# Refining a nanobody against protein-L-isoaspartate carboxylmethyltransferase

The target is protein-L-isoaspartate carboxylmethyltransferase, or possibly one domain of it. Its binding site is a set of strands bearing hydrophobic side chains, bordered by loops with several acidic residues.

Target sequence: MSYRTKALLEEWVREFQTEGHQVAGALEVIAQDGSDGSDTGLVVVRLESISNDLYMQPVAIGNPHWEVTIVPFEADLVLSPQELLALNAELAITAALCTFLEHKSQEHDDQVQRERSG

Starting nanobody: QVQLVESGGGLVQAGGSLRLSCAVSGRTSDIAIVGWFRQAPGKEREFVAGINWRDGSTYVADSAKGRFTISRDNAKNSVYLQMDSLKPEDTALYYCAASRFNIIIASLDERLYKYWGQGTQVTVSS

Structure prediction before any mutation:
């Protein structure tokens, strides 16, 4: 069963941004299942405050729960207090986005289950 | 930090076979996925196949499924693309690429791949 399309995931991300959640860095929805866009569950956050990326994905295929992974650093990360505060703001928004995607995923699963049972 | 060197390209007649090799060196602990991309003249670069460096799981694009097989040799830090039943449309510059993203499904998107080789030419004559 397809988990979700790239288009649907893009719509969820746009909805998050439209509700006043400003993301400083770039957000990218990444296709994973090839040409048809089904089973897309990868969102990449390209952080602005540091030269590094985060990505979020379901904990397992078809699971409505999500996890965030920080891509390994190539060297020590050295930040001024102001840079650390900027990073903290980006991480808070990232956590909110991941939480939002979990809610949307659970709602989607619930709707699919009701339609199958109906 | 990570270097990728492709080899094994060349000229082959349609229906023939080639095996591409990608030697991976440097900080290989940073790598989660190794993949092959290709770019034909005048076209966008496209994903061909990928292998999870850590658990060995593989994914092959629909255009190559059944004809191409990706594998690895951990002792040699190498990834191989076995290409069988080659067609003229497989003619392209083939790139080995590596990603630090440890994702549950191999990504088709080149933007996730930080490290790239210089490419090896495959030419399939009719």

Residues are numbered sequentially along each chain, without an antibody numbering scheme. The binder makes most of its contacts through its third complementarity-determining region, CDR3. Each variant is built on the best design so far, called the working design, and compared with it. All structures and binding outcomes here are computational estimates, and none has been measured.

## 1. R111Q

Arg111 in CDR3 forms a salt bridge with target Glu28. With glutamine in its place, the variant ranks about the same, and the edit is not kept. Gln111 hydrogen-bonds to target Arg46, which may compensate for the lost charge pair.

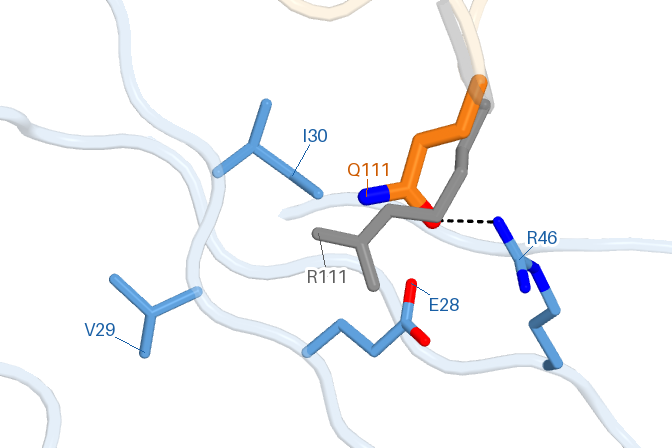
R111Q, with the old side chain in gray, the new one in orange, and target Glu28, Ile30 and Arg46 in blue. Dashes in these pictures mark polar contacts in a single prediction; the description keeps to bonds found in a majority of the models.

## 2. I105F

Ile105 in CDR3 lies against target Gln32 and Ile61, and its backbone hydrogen-bonds to Gln32. Phenylalanine is predicted to be harmless but is not adopted. It exchanges the Gln32 contacts for packing against target Asp33 and Gly34 while retaining Ile61, apparently an even trade.

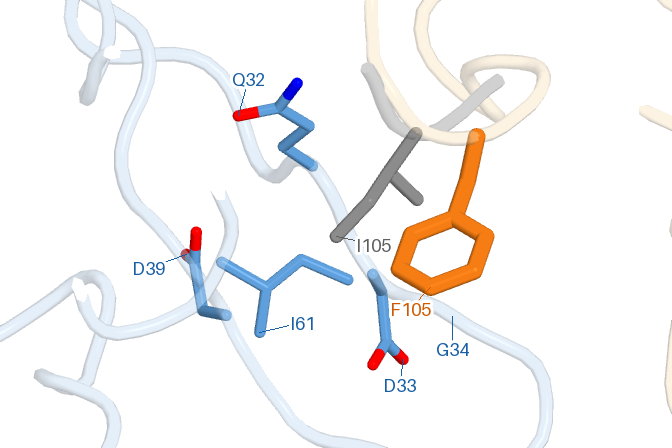
I105F beside target Gln32, Asp33, Gly34 and Ile61.

## 3. Y115I

Tyr115, at the end of CDR3, hydrogen-bonds to target Glu74. Isoleucine here is expected to reduce affinity, so tyrosine stays. The variant cannot be placed reliably on the target, but loss of the hydrogen-bonding hydroxyl is a plausible cause.

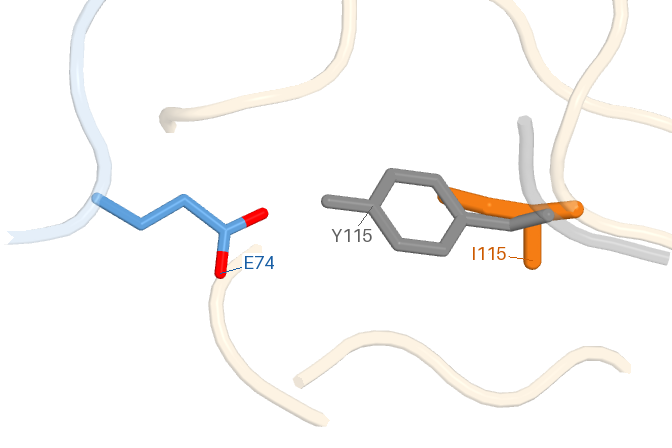
Y115I beside target Glu74.

## 4. S107D

Ser107 in CDR3 only grazes target Ile30 and Ala31. The aspartate variant ranks lower and is discarded. Its binding geometry is uncertain, although a larger, charged group may be hard to accommodate beside these nonpolar side chains.

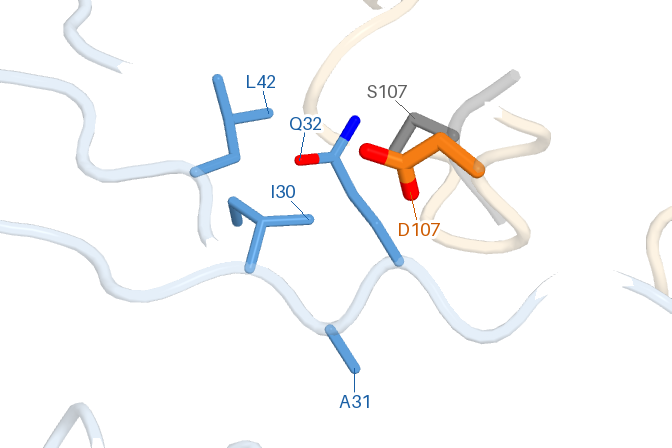
S107D near target Ile30, Ala31, Gln32 and Leu42.

## 5. I103P

Ile103 in CDR3 rests on target Leu42 and Tyr55. The proline variant is predicted to bind more tightly and becomes the working design. Pro103 retains only the Leu42 contact, so added packing does not explain the gain. Its ring restricts the backbone and may hold the loop in a suitable shape.

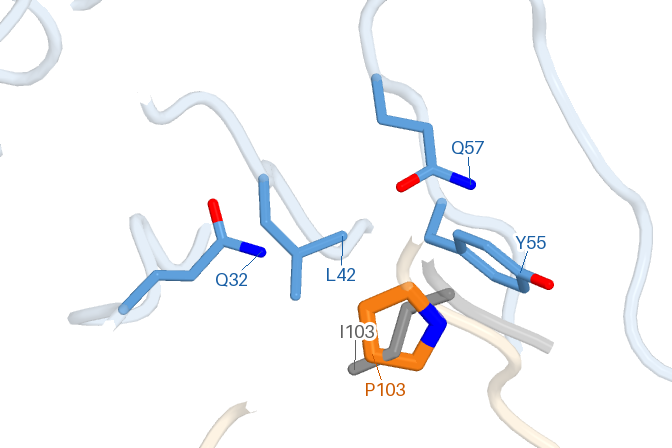
I103P among target Gln32, Leu42, Tyr55 and Gln57.

## 6. I105Q

Binder Ile105, which contacts target Gln32 and Ile61, now becomes a polar glutamine. The ranking is essentially unchanged, and isoleucine stays. Gln105 preserves both the packing and the backbone hydrogen bond to Gln32, suggesting that this position need not be hydrophobic.

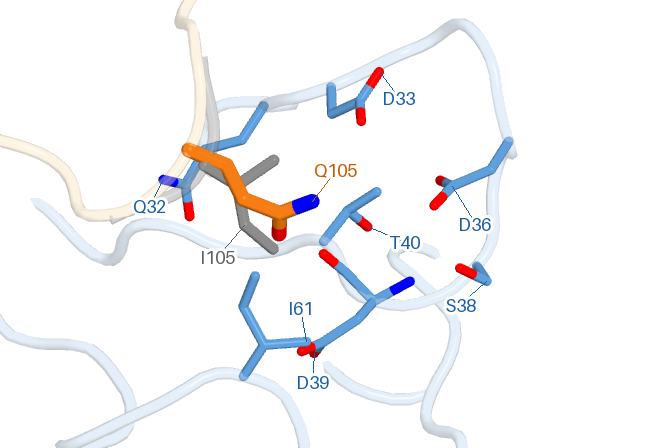
I105Q near target Gln32, Asp33 and Ile61.

## 7. D109M

Asp109 in CDR3 sits against target Ile30. Methionine is strongly disfavored by the calculation and is dropped. No dependable bound arrangement emerges. Despite its hydrophobic neighbor, this position may rely on aspartate's compact shape or its charge.

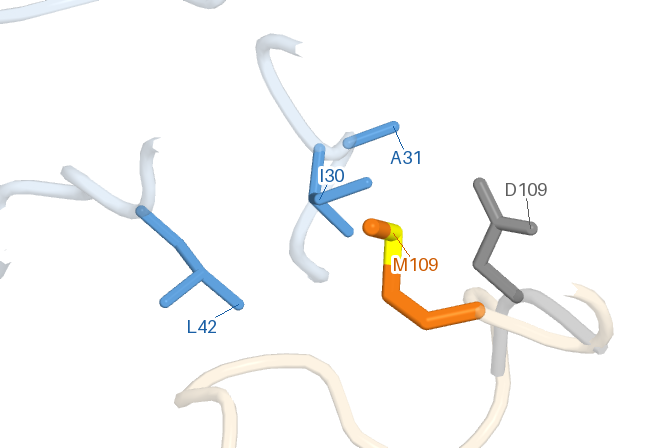
D109M overlaid on the earlier design's pose, with target Ile30, Ala31 and Leu42.

## 8. R100K

Arg100 in CDR3 touches target Val71, hydrogen-bonds to the Pro72 backbone and forms a salt bridge with Glu74. Lysine leaves predicted affinity much the same and is not retained. Also long and positive, it reproduces these interactions and adds packing against Pro72, which probably explains the tolerance, although binder Pro103 loses contact with target Leu42.

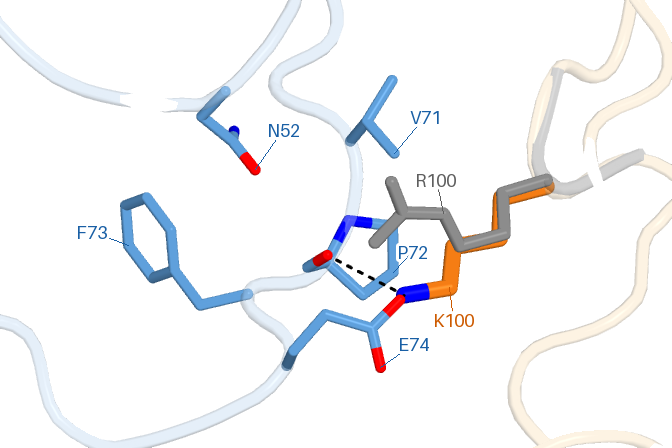
R100K beside target Val71, Pro72 and Glu74.

## 9. I104H

Ile104 in CDR3 packs against target Gln57, Ala60 and Ile61, with a backbone hydrogen bond to Gln57. Histidine is expected to enhance affinity and joins the working design. It keeps the Gln57 contacts and trades the other packing for hydrogen bonds to target Glu67 and the Val59 backbone. Its ring nitrogens seem to satisfy polar groups that isoleucine cannot.

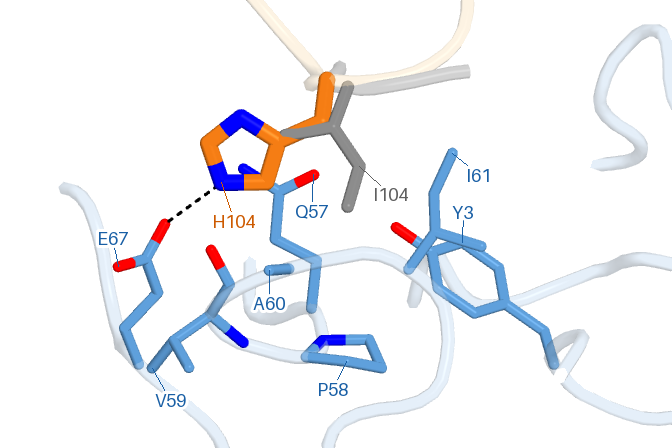
I104H among target Gln57, Val59, Ala60, Ile61 and Glu67.

## 10. P103Y

Binder Pro103, resting on target Leu42, is replaced by tyrosine. The variant ranks far lower, so proline remains. The complex cannot be modelled with confidence. Tyrosine may both crowd the site and release proline's restraint on the loop.

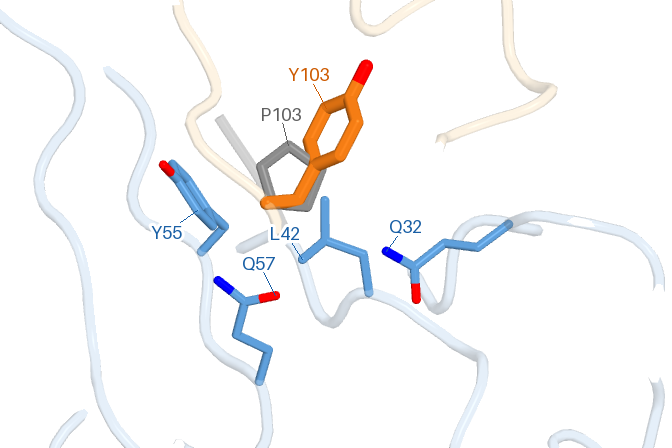
P103Y among target Gln32, Leu42, Tyr55 and Gln57.

## 11. K114A

Lys114 in CDR3 forms a salt bridge with target Glu74. Trimming it to alanine is predicted to be harmless, though the edit is not carried forward. Ala114 makes no persistent target contact, but binder Arg100 gains a salt bridge with Glu74 and may cover the loss.

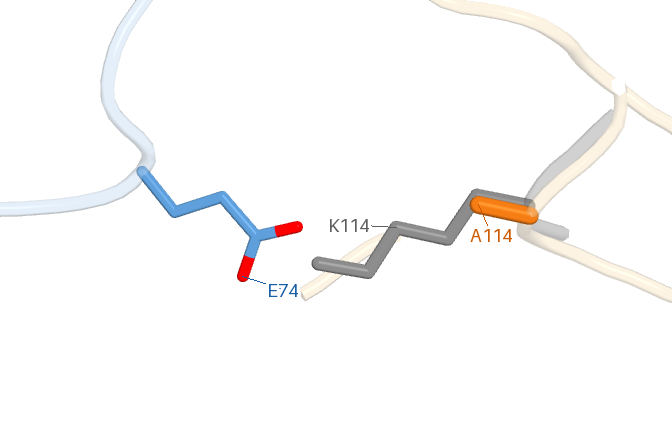
K114A beside target Glu74.

## 12. D109S

Binder Asp109, packed against target Ile30, is shortened to serine. This variant is predicted to bind more weakly and is set aside. Ser109 scarcely reaches Ile30, while binder Arg111 now packs against target Glu28 and approaches the like-charged Arg46. Lost packing and repulsion may both contribute. Together with the methionine result, this suggests that aspartate's size and charge suit the position.

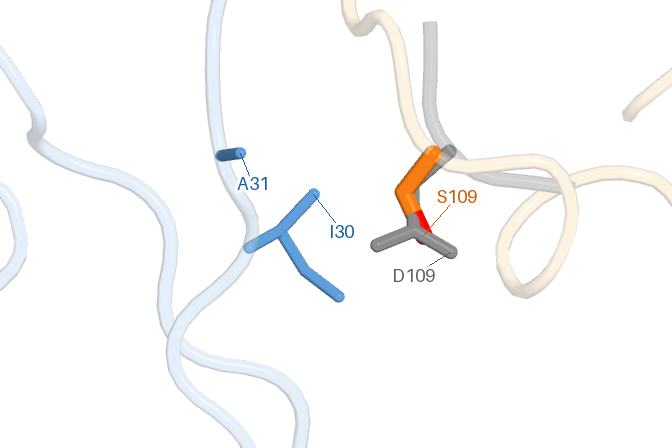
D109S near target Ile30 and Ala31.

## 13. D30I

Asp30 in the binder's CDR1 makes only glancing contact with target Pro72, Phe73 and Glu74. Isoleucine is predicted to be helpful and enters the working design. It packs against Pro72 and Glu74, while binder Arg100 gives up packing on Glu74 and gains a hydrogen bond to target Asn52. The likely benefits are a closer fit and removal of a negative charge near Glu74.

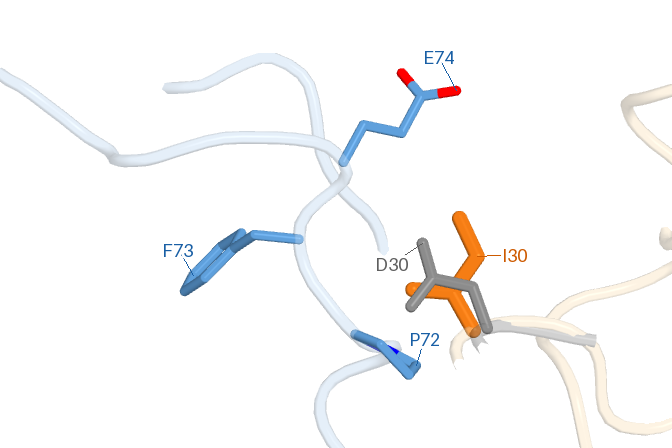
D30I beside target Pro72, Phe73 and Glu74.

## 14. S107F

In the working design, Ser107 now hydrogen-bonds to the backbone of target Ala31 and touches Gln32. Phenylalanine is expected to reduce affinity sharply and is rejected. It finds no stable target contact, and binder Ala106 loses its backbone hydrogen bond with target Asp33, although binder His104 gains bonds to target Gln32 and Pro58. As with aspartate, the larger side chain probably fits poorly here.

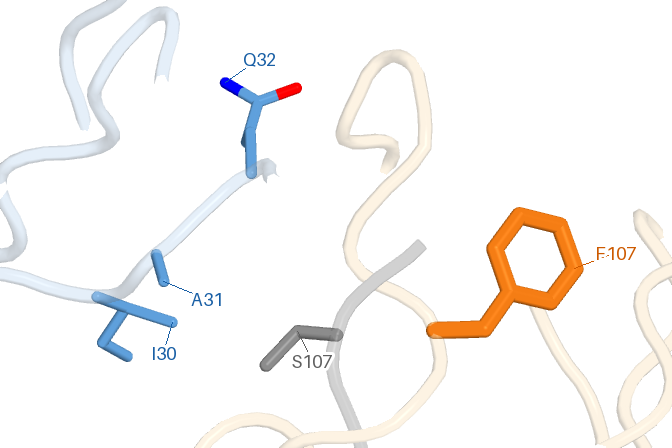
S107F near target Ile30, Ala31 and Gln32.

## 15. N52H

Asn52 in the binder's CDR2 has no lasting contact with the target. Histidine is predicted to be harmful, so asparagine stays. His52 makes no lasting contact either, so any effect appears indirect. Among several shifts, binder Ile30 loses packing on target Glu74, and binder Arg100 and His104 lose hydrogen bonds to target Asn52 and Glu67, respectively. Other contacts form, leaving the cause unclear.

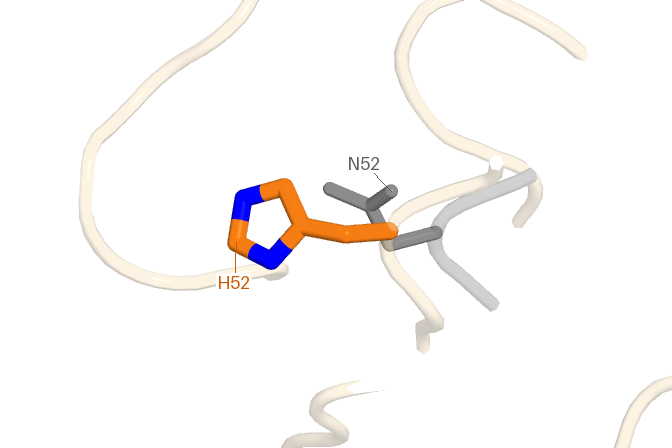
N52H, with no target residue close enough to be drawn.

## 16. L112F

Leu112 in CDR3 leans on target Ile30. The calculation strongly disfavors phenylalanine, and leucine is kept. Phe112 contacts target Leu42 instead, and binder Leu108 meets target Asp33. The bulky ring may shift the loop and spoil its fit around Ile30.

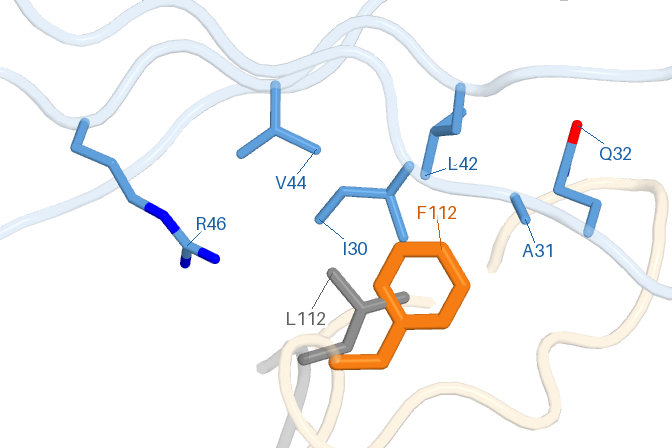
L112F among target Ile30, Leu42, Val44 and Arg46.

## 17. I105L

Binder Ile105 now lies against target Gln32, Asp33 and Ile61, with its backbone bonded to Gln32. The leucine variant ranks about level and is not adopted. It keeps the Gln32 and Ile61 interactions and swaps Asp33 for target Gly34 and Thr40, again suggesting an accommodating position.

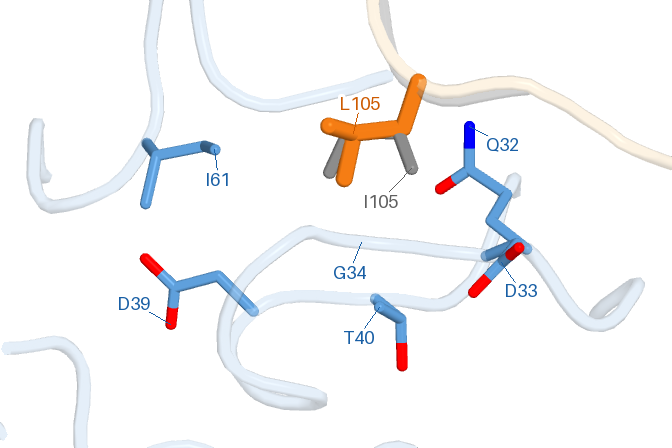
I105L beside target Gln32, Asp33, Gly34, Thr40 and Ile61.

## The final design

The best design carries D30I/I103P/I104H. It ranks far higher than the starting nanobody, and its interface is predicted with confidence.

Final sequence: QVQLVESGGGLVQAGGSLRLSCAVSGRTSIIAIVGWFRQAPGKEREFVAGINWRDGSTYVADSAKGRFTISRDNAKNSVYLQMDSLKPEDTALYYCAASRFNPHIASLDERLYKYWGQGTQVTVSS

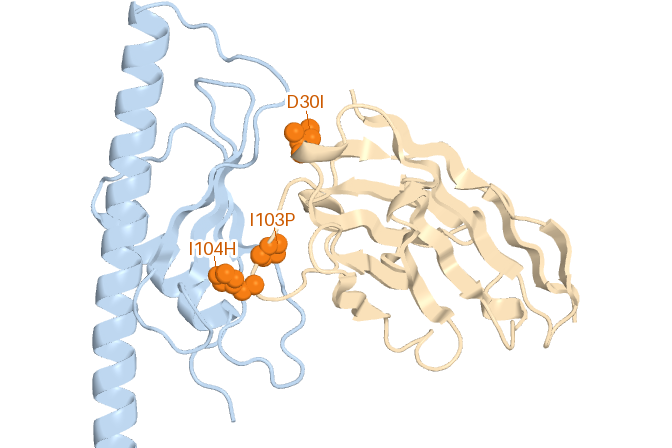
The final complex, with the target in pale blue, the binder in pale orange and the D30I/I103P/I104H side chains as orange spheres.

## What this target wants from a binder

The predictions favor a CDR3 that fits closely across the target's strands. Binder Phe101, never varied here, covers target Val44, Tyr55 and Val71, while the backbone of binder residues 102 and 104 to 106 supplies hydrogen bonds. Within this stretch, proline is preferred at 103, against target Leu42, and a hydrogen-bonding histidine at 104, facing target Val59 and Glu67.

Around target Glu74, the calculation favors hydrophobic isoleucine over aspartate at binder position 30, and a hydrogen-bonding tyrosine at 115. Either arginine or lysine serves at 100. Binder position 105 accepts aliphatic, aromatic and polar side chains, and the charges at 111 and 114 each appear dispensable when removed singly.

Near target Ile30 and Ala31, the predictions favor the binder's small Ser107, acidic Asp109 and aliphatic Leu112. They argue most strongly against added bulk, meaning aromatic rings at 103, 107 or 112 and methionine at 109. They also disfavor aspartate at 107, serine at 109 and, away from direct contact, histidine at binder position 52.